Researcher: How does a nanobody hold a surface where leucine and phenylalanine side chains lie among polar loops? It has to cover the oily groups while leaving the polar ones either water or a hydrogen-bond partner. The target is the heart-like fatty acid-binding protein of Lethenteron reissneri.

Its sequence is: MAVKALNGTWDLQGSENLLPYVQAIGNNFDAFKSVLGPSNKYIQIISIDGEHVTIESTTNIHSTAFTGKLNAENEEVTLDNRKVKSIVSVDGGKLLHVQKWGDAVNTIVREVRDGKLYATYTIGNVVMKRSFQKIR

The starting nanobody is: QVQLVESGGGLVQAGGSLRLSCAASGSTSSIEFSGWYRQAPGKERELVAAIILGTGKTYYADSVKGRFTISRDNAKNTVYLQMNSLKPEDTAVYYCAALPDGPSGLYWGQGTQVTVSS

Here is the predicted structure of the unmutated complex.
């Protein structure tokens, strides 16, 4: 019910703590290219249908998607070319997306408040926050 | 706010060198990241070199490694791109960009044209 509010196409409006997060996920050229792209276009497309979930990330030069079942481990390649093990779950209207590679864990919590998508990215003690406006 | 002005572009023969400069003004003390991007006609703008201003660490696209060097002069609030062994495929408008801390995202210069003739 509340998690269905996440369904849609979302346009990035702002980011907080962006550079520390990029440094924490890889601190390499691919990380900077993917997160500090040359345009303002960064689109999240979220589709939750029963236990099936798709989370697509699109910039002007690259697209990736997580596609899988809720609560099942899947392989995912991120925009910055990390090969990660991912689990996506729902908790009280929030969409939790955990990515693991080597000893690193990145946790993404997505929720809708007042028609806007808020995403919180956590790796170690580094927290990045993003907000999105719904397009459709 | 931050203003960025690129200079140093021009026409050069293949195999030649150019040095681009990006002078920053305004609220420059908060800049944590600077990068050089380029855009060839009909192509998307792409990152070619980056520098973390706090640590001095640098990063390069594979297409320019060993030929381009990004550097900084903190006293002048200026970031440079030394471009050596230039090739015709390096022809593009080169833009510098800067990321201050906070929510605002990248600030951009107006660009400088680099043309490499064969």
């Amino acid at each position: 019910m509340a998690v269905k509010a996440l369904n849609g196409t979302w346009d990035l409006q702002g980011s907080e703590n962006l550079l520390p997060y990029v440094q924490a996920i890889g601190n390499n050229f691919d990380a900077f290219k993917s997160v500090l792209g040359p345009s303002n276009k960064y689109i999240q497309i979220i589709s939750i249908d029963g236990e099936h979930v798709t989370i697509e990330s699109t910039t002007n030069i690259h697209s990736t998607a997580f596609t899988g079942k809720l609560n099942a481990e899947n392989e995912e390649v991120t925009l910055d070319n990390r090969k990660v093990k991912s689990i996506v779950s729902v908790d009280g209207g929030k969409l939790l997306h955990v990515q693991k590679w080597g000893d690193a864990v990145n946790t993404i919590v997505r929720e809708v408040r007042d028609g806007k998508l808020y995403a919180t990215y956590t790796i170690g003690n580094v927290v990045m926050k993003r907000s999105f406006q719904k397009i459709r | 706010q931050v203003q960025l002005v690129e200079s140093g572009g021009g026409l050069v023969q293949a195999g030649g060198s150019l040095r681009l400069s990006c002078a920053a003004s305004g609220s420059t003390s908060s800049i944590e990241f600077s990068g050089w991007y380029r855009q060839a006609p009909g192509k998307e703008r792409e990152l070619v070199a980056a520098i973390i201003l706090g640590t001095g660490k640098t990063y390069y696209a594979d297409s320019v490694k060993g030929r381009f060097t990004i550097s900084r002069d903190n006293a002048k609030n200026t970031v440079y791109l030394q471009m050596n062994s230039l090739k015709p495929e390096d022809t593009a408008v080169y833009y510098c960009a800067a990321l201050p801390d906070g929510p605002s995202g990248l600030y951009w210069g107006q660009g400088t044209q680099v043309t490499v003739s064969s």

Modeller: Every structure and every effect on binding here is computed, not measured. Numbering runs sequentially along each chain, without an antibody scheme. The target site includes helical Leu18, Leu19, Phe29 and Phe32, strand residues Ser15 and Glu16, and loop residues Asn17, Asn27, Asn28, Leu36 and Pro38. The binder meets it with both its framework and its variable loops, the CDRs.

Researcher: What does P103D do in CDR3?

Modeller: Predicted affinity is essentially unchanged, so the parent sequence stays. The binder's Pro103 only grazes target Gly14, Ser15 and Glu16, and aspartate likewise brushes Gly14 and Ser15. Elsewhere, binder Leu106 gains a backbone hydrogen bond to target Asn40 while binder Leu99 loses target Leu36, so gains and losses may cancel.

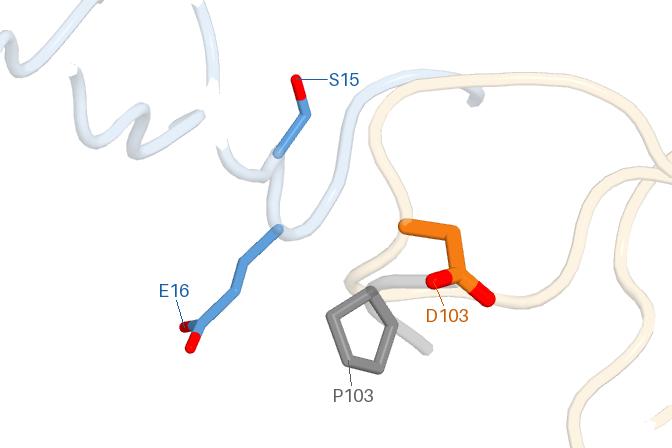
P103D, with the old side chain in gray, the new one in orange, and target Ser15 and Glu16 in blue. In every panel, a dashed line is a polar contact in that particular model; the description keeps to bonds found in a majority of the models.

Researcher: And Y59E, in CDR2?

Modeller: It is predicted to be tolerated, without benefit, and is not kept. Binder Tyr59 hydrogen-bonds to target Asn27 and lies against Asn27, Asn28 and Phe32. Glutamate gives up that bond but rests against Asn28, Phe29 and Phe32, which suggests the aromatic ring is dispensable.

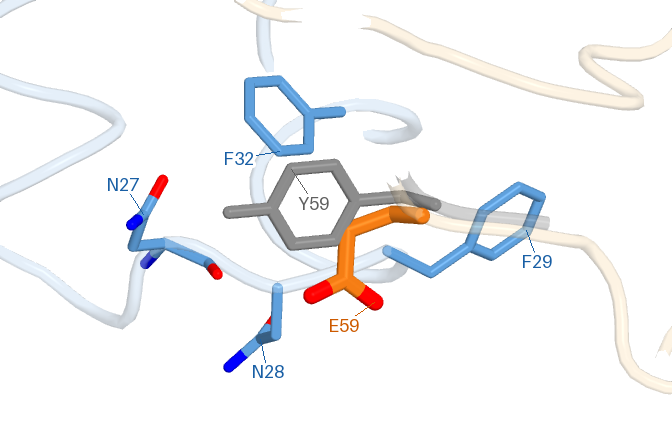
Y59E beside target Asn27, Asn28, Phe29 and Phe32.

Researcher: What about I52V/P103G, in CDR2 and CDR3?

Modeller: This variant comes out ahead in the prediction and becomes the parent sequence. Binder Ile52 touches target Phe32, whereas the smaller valine meets Leu19 as well. Gly103 lightly contacts target Ser15 and Leu18, and binder Leu99 gains Leu18. Exchanging rigid proline for flexible glycine may let CDR3 settle differently, but neither change can be credited alone.

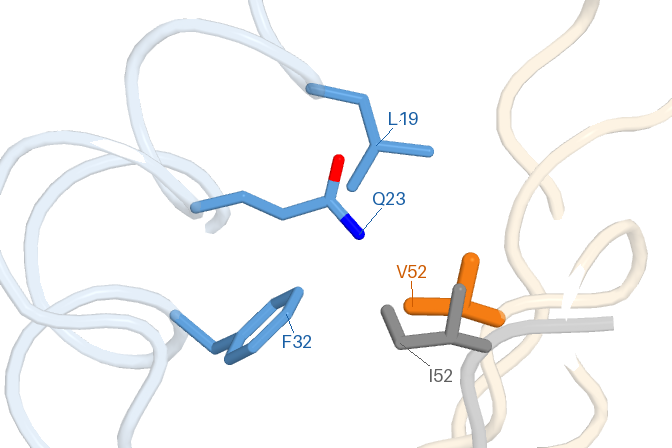
I52V with target Leu19, Gln23 and Phe32.

Researcher: How does V52F fare?

Modeller: Predicted affinity falls sharply, and valine stays. Binder Val52 sits against target Leu19 and Phe32, but with phenylalanine the model finds no reliable bound arrangement. The ring is plausibly too bulky for the space beside those helical residues.

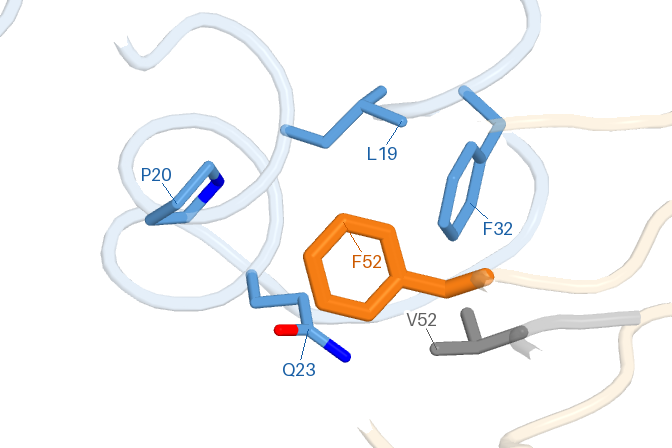
V52F near target Leu19, Pro20, Gln23 and Phe32.

Researcher: What happens with F33L, in CDR1?

Modeller: It is much less likely to bind, by the model, and is dropped. The binder's Phe33 rests on target Phe32 and Leu36, while the leucine variant cannot be placed with confidence. Leucine is also hydrophobic, so the ring's breadth or flatness probably matters.

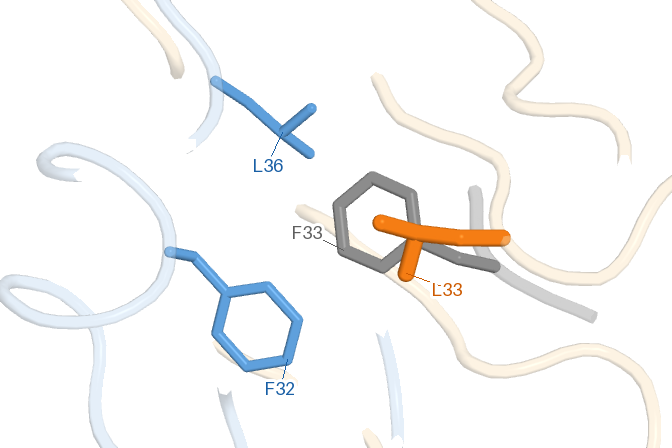
F33L alongside target Phe32 and Leu36.

Researcher: And V52L/S104I, spanning CDR2 and CDR3?

Modeller: The pair is expected to be a weaker binder, so the parent sequence stands. Binder Leu52 adds target Gln23 to valine's contacts, and Ile104 adds target Leu12 to serine's Gly14 and Ser15. However, binder Leu99 loses target Leu18, and binder Tyr37 loses target Pro38. The larger side chains may disturb more useful packing, though their separate effects are unresolved.

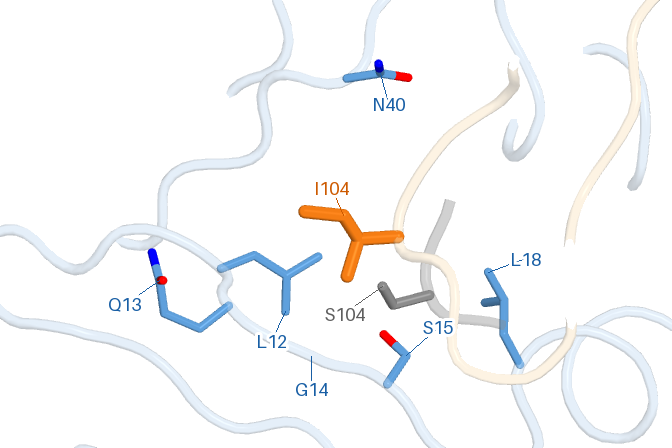
S104I among target residues including Leu12, Gly14, Ser15 and Leu18.

Researcher: What does F33Y do?

Modeller: Predicted affinity rises, and Tyr33 joins the parent sequence. It contacts target Phe32 and Leu36 just as phenylalanine does, so the contacts don't explain the gain from the added hydroxyl. Taken with the leucine variant, it does suggest that this position prefers an aromatic ring.

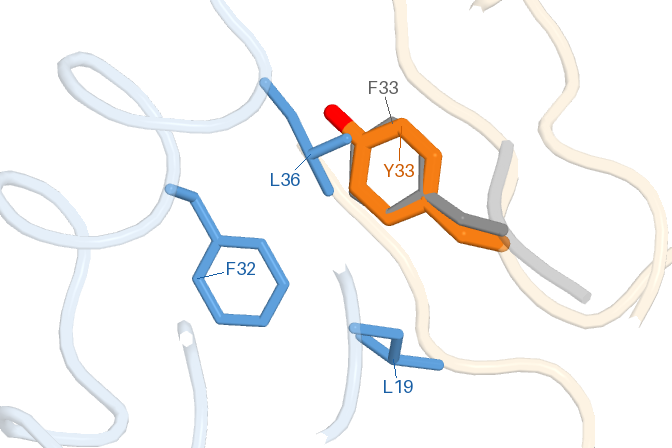
F33Y with target Leu19, Phe32 and Leu36.

Researcher: How about L99Y/G103L, both in CDR3?

Modeller: Together they are predicted to be severely damaging, and neither is kept. In the parent sequence, Leu99 lies against target Leu18 and Leu36, and Gly103 skims target Ser15 and Leu18. The variant yields no trustworthy complex. Both changes add bulk, and either could be responsible.

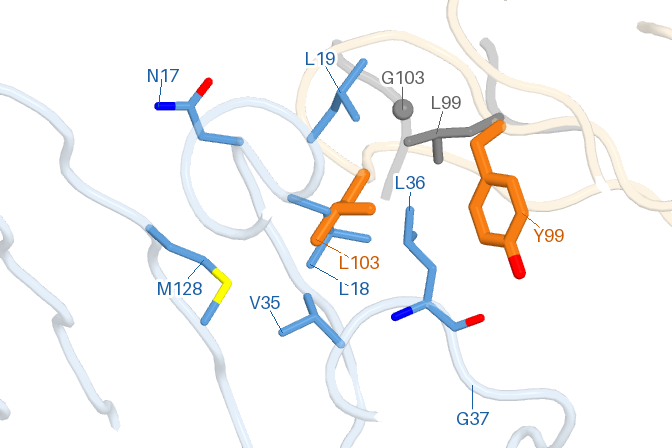
L99Y/G103L laid onto the earlier design's pose, with target residues including Asn17, Leu18, Leu19 and Leu36.

Researcher: What of E32K/L106W, in CDR1 and CDR3?

Modeller: This variant comes out far behind in the prediction and is discarded. Binder Glu32 touches target Leu19, and binder Leu106 touches target Leu36. With a charge reversed at one position and a large indole at the other, the binding geometry becomes uncertain, and the two effects cannot be separated.

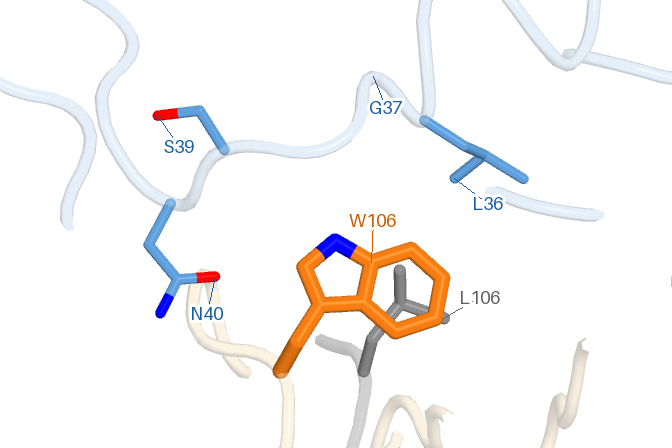
L106W near target Leu36, Gly37, Ser39 and Asn40.

Researcher: And S104L alone?

Modeller: Predicted affinity falls, so serine stays. Binder Ser104 sits against target Ser15, which leucine hardly reaches, and binder Leu99 again loses target Leu18. That loss also accompanies isoleucine here, suggesting that a bulky hydrophobic side chain shifts CDR3 unfavorably.

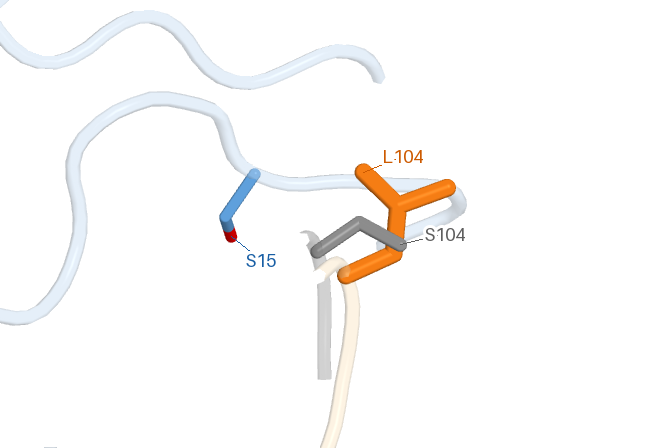
S104L beside target Ser15.

Researcher: What does the model make of L99G?

Modeller: It is expected to be a far weaker binder and is not carried forward. Glycine removes the binder side chain that bridges target Leu18 and Leu36, and no dependable placement emerges. Lost hydrophobic packing is a likely cause, although a looser loop could contribute.

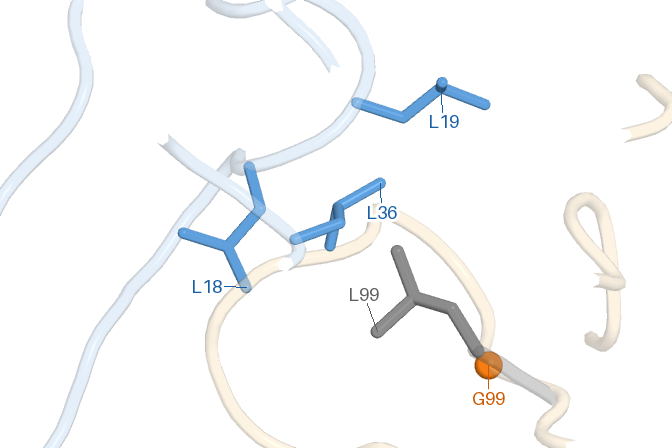
L99G laid onto the earlier design's pose, with target Leu18, Leu19 and Leu36.

Researcher: How does G103L behave by itself?

Modeller: It comes out behind in the prediction, and glycine remains. Binder Gly103 brushes target Ser15 and Leu18, while leucine brushes only Ser15. Binder Leu99 also loses both target Leu18 and Leu36, so a residue with little contact of its own seems able to affect packing elsewhere in its loop.

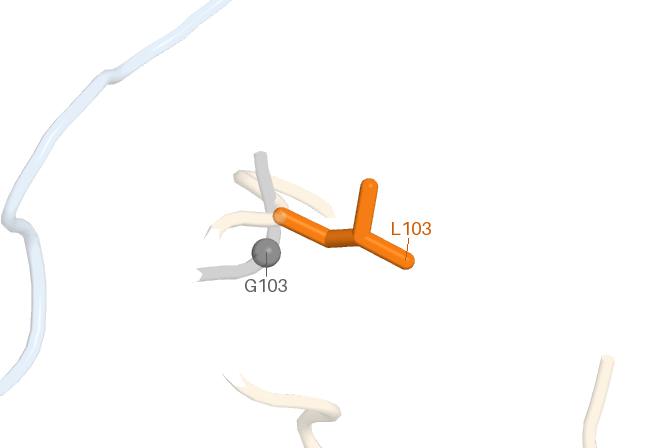
G103L, with no target residue close enough to be drawn.

Researcher: What about Y59Q?

Modeller: Predicted affinity holds about level, and the parent sequence keeps tyrosine. Glutamine replaces tyrosine's hydrogen bond to target Asn27 with bonds to the backbone of Asn27 and Phe29, while still touching Asn28, Phe29 and Phe32. Binder Ala50 gains target Phe32, and binder Leu99 loses target Leu36. As with glutamate, a long side chain with a polar tip appears sufficient.

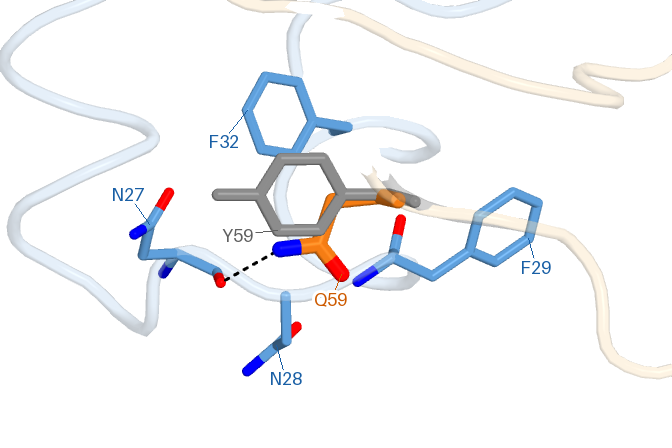
Y59Q with target Asn27, Asn28, Phe29 and Phe32.

Researcher: And L106F?

Modeller: The change is predicted to be very damaging, so leucine is retained. Binder Leu106 rests on target Leu36, but the phenylalanine variant has no convincing bound structure. An aromatic ring may not fit against this target loop, which would also agree with the earlier variant containing tryptophan.

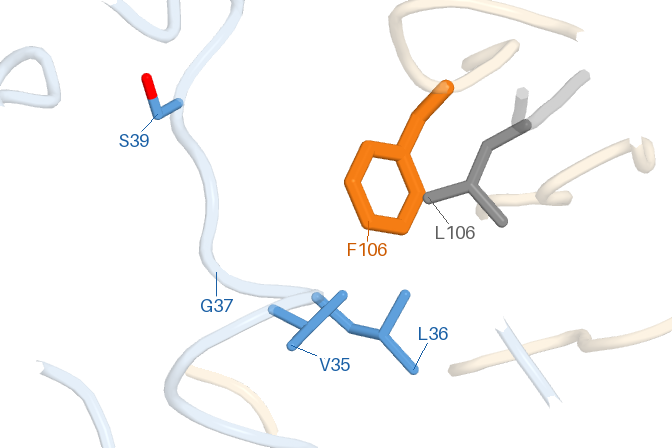
L106F near target Val35, Leu36, Gly37 and Ser39.

Researcher: What happens with L99F?

Modeller: Predicted affinity drops steeply, and the parent sequence is unchanged. Binder Leu99 fits against target Leu18 and Leu36, whereas the model cannot settle on a complex with phenylalanine. Since glycine and the pair containing tyrosine also fare badly, the position seems to need leucine's size and shape.

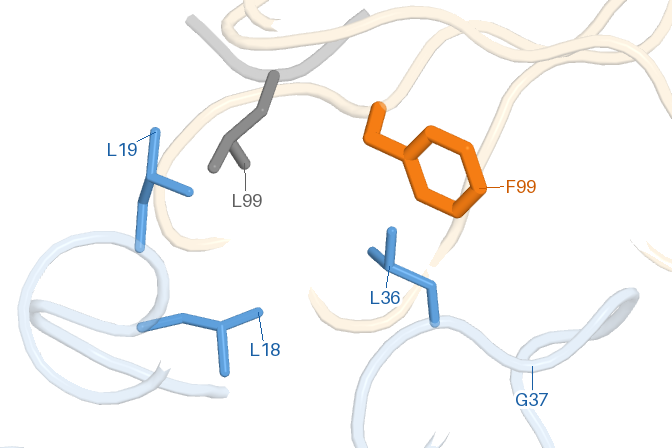
L99F among target Leu18, Leu19, Leu36 and Gly37.

Researcher: How does S104G fare?

Modeller: It is more likely to bind, by the model, and becomes the parent sequence. Serine's packing against target Ser15 gives way to glancing contacts with Ser15, Glu16 and Leu18. Binder Tyr33 and Leu99 both gain target Leu19, and binder Gly102 forms a backbone-to-backbone hydrogen bond with target Asn17, though binder Tyr59 loses target Phe29. Removing the side chain probably lets the loop's main chain approach more closely.

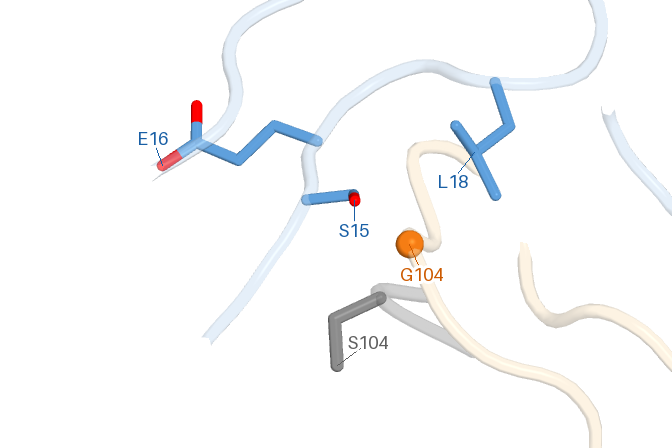
S104G beside target Ser15, Glu16 and Leu18.

Researcher: Which design is best overall?

Modeller: The one carrying F33Y/I52V/P103G/S104G. It comes out far ahead of the start in the prediction, with moderate confidence in its modelled interface.

Its sequence is: QVQLVESGGGLVQAGGSLRLSCAASGSTSSIEYSGWYRQAPGKERELVAAIVLGTGKTYYADSVKGRFTISRDNAKNTVYLQMNSLKPEDTAVYYCAALPDGGGGLYWGQGTQVTVSS

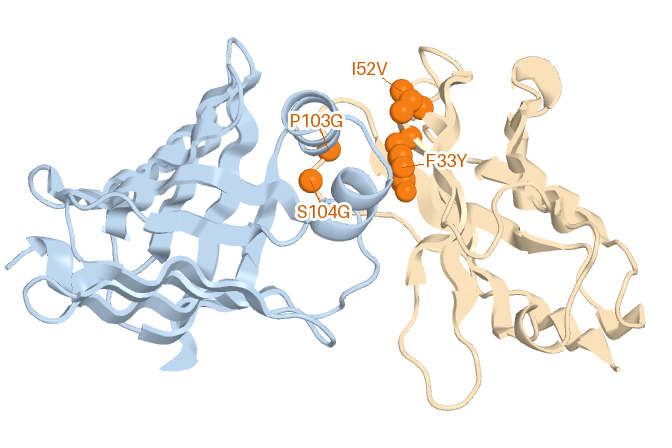
The whole final complex, with the target in pale blue, the binder in pale orange, and the side chains that differ from the start as orange spheres.

Researcher: What does this target want from a binder?

Modeller: The predictions favor closely fitted hydrophobic cover for target Leu18, Leu19, Phe32 and Leu36. On the binder, that means an aromatic ring at 33, preferably tyrosine, a compact branched side chain such as valine at 52, and leucines at 99 and 106. They also favor glycines at 103 and 104, in a loop where Gly102 and Gly103 hydrogen-bond through their backbones to that of target Asn17, and Gly103 to that of Leu18 too.

Binder position 59 accepts tyrosine, glutamine or glutamate. The framework adds contacts that no variant tests directly: binder Leu47 and Ala61 meet target Phe29, binder Tyr37 hydrogen-bonds to the backbone of target Leu36, and binder Tyr37, Arg45 and Trp108 surround target Pro38.

In the binder, the predictions argue against aromatic rings at 52, 99 or 106, leucine at 33, glycine at 99, and bulky hydrophobic side chains at 103 or 104.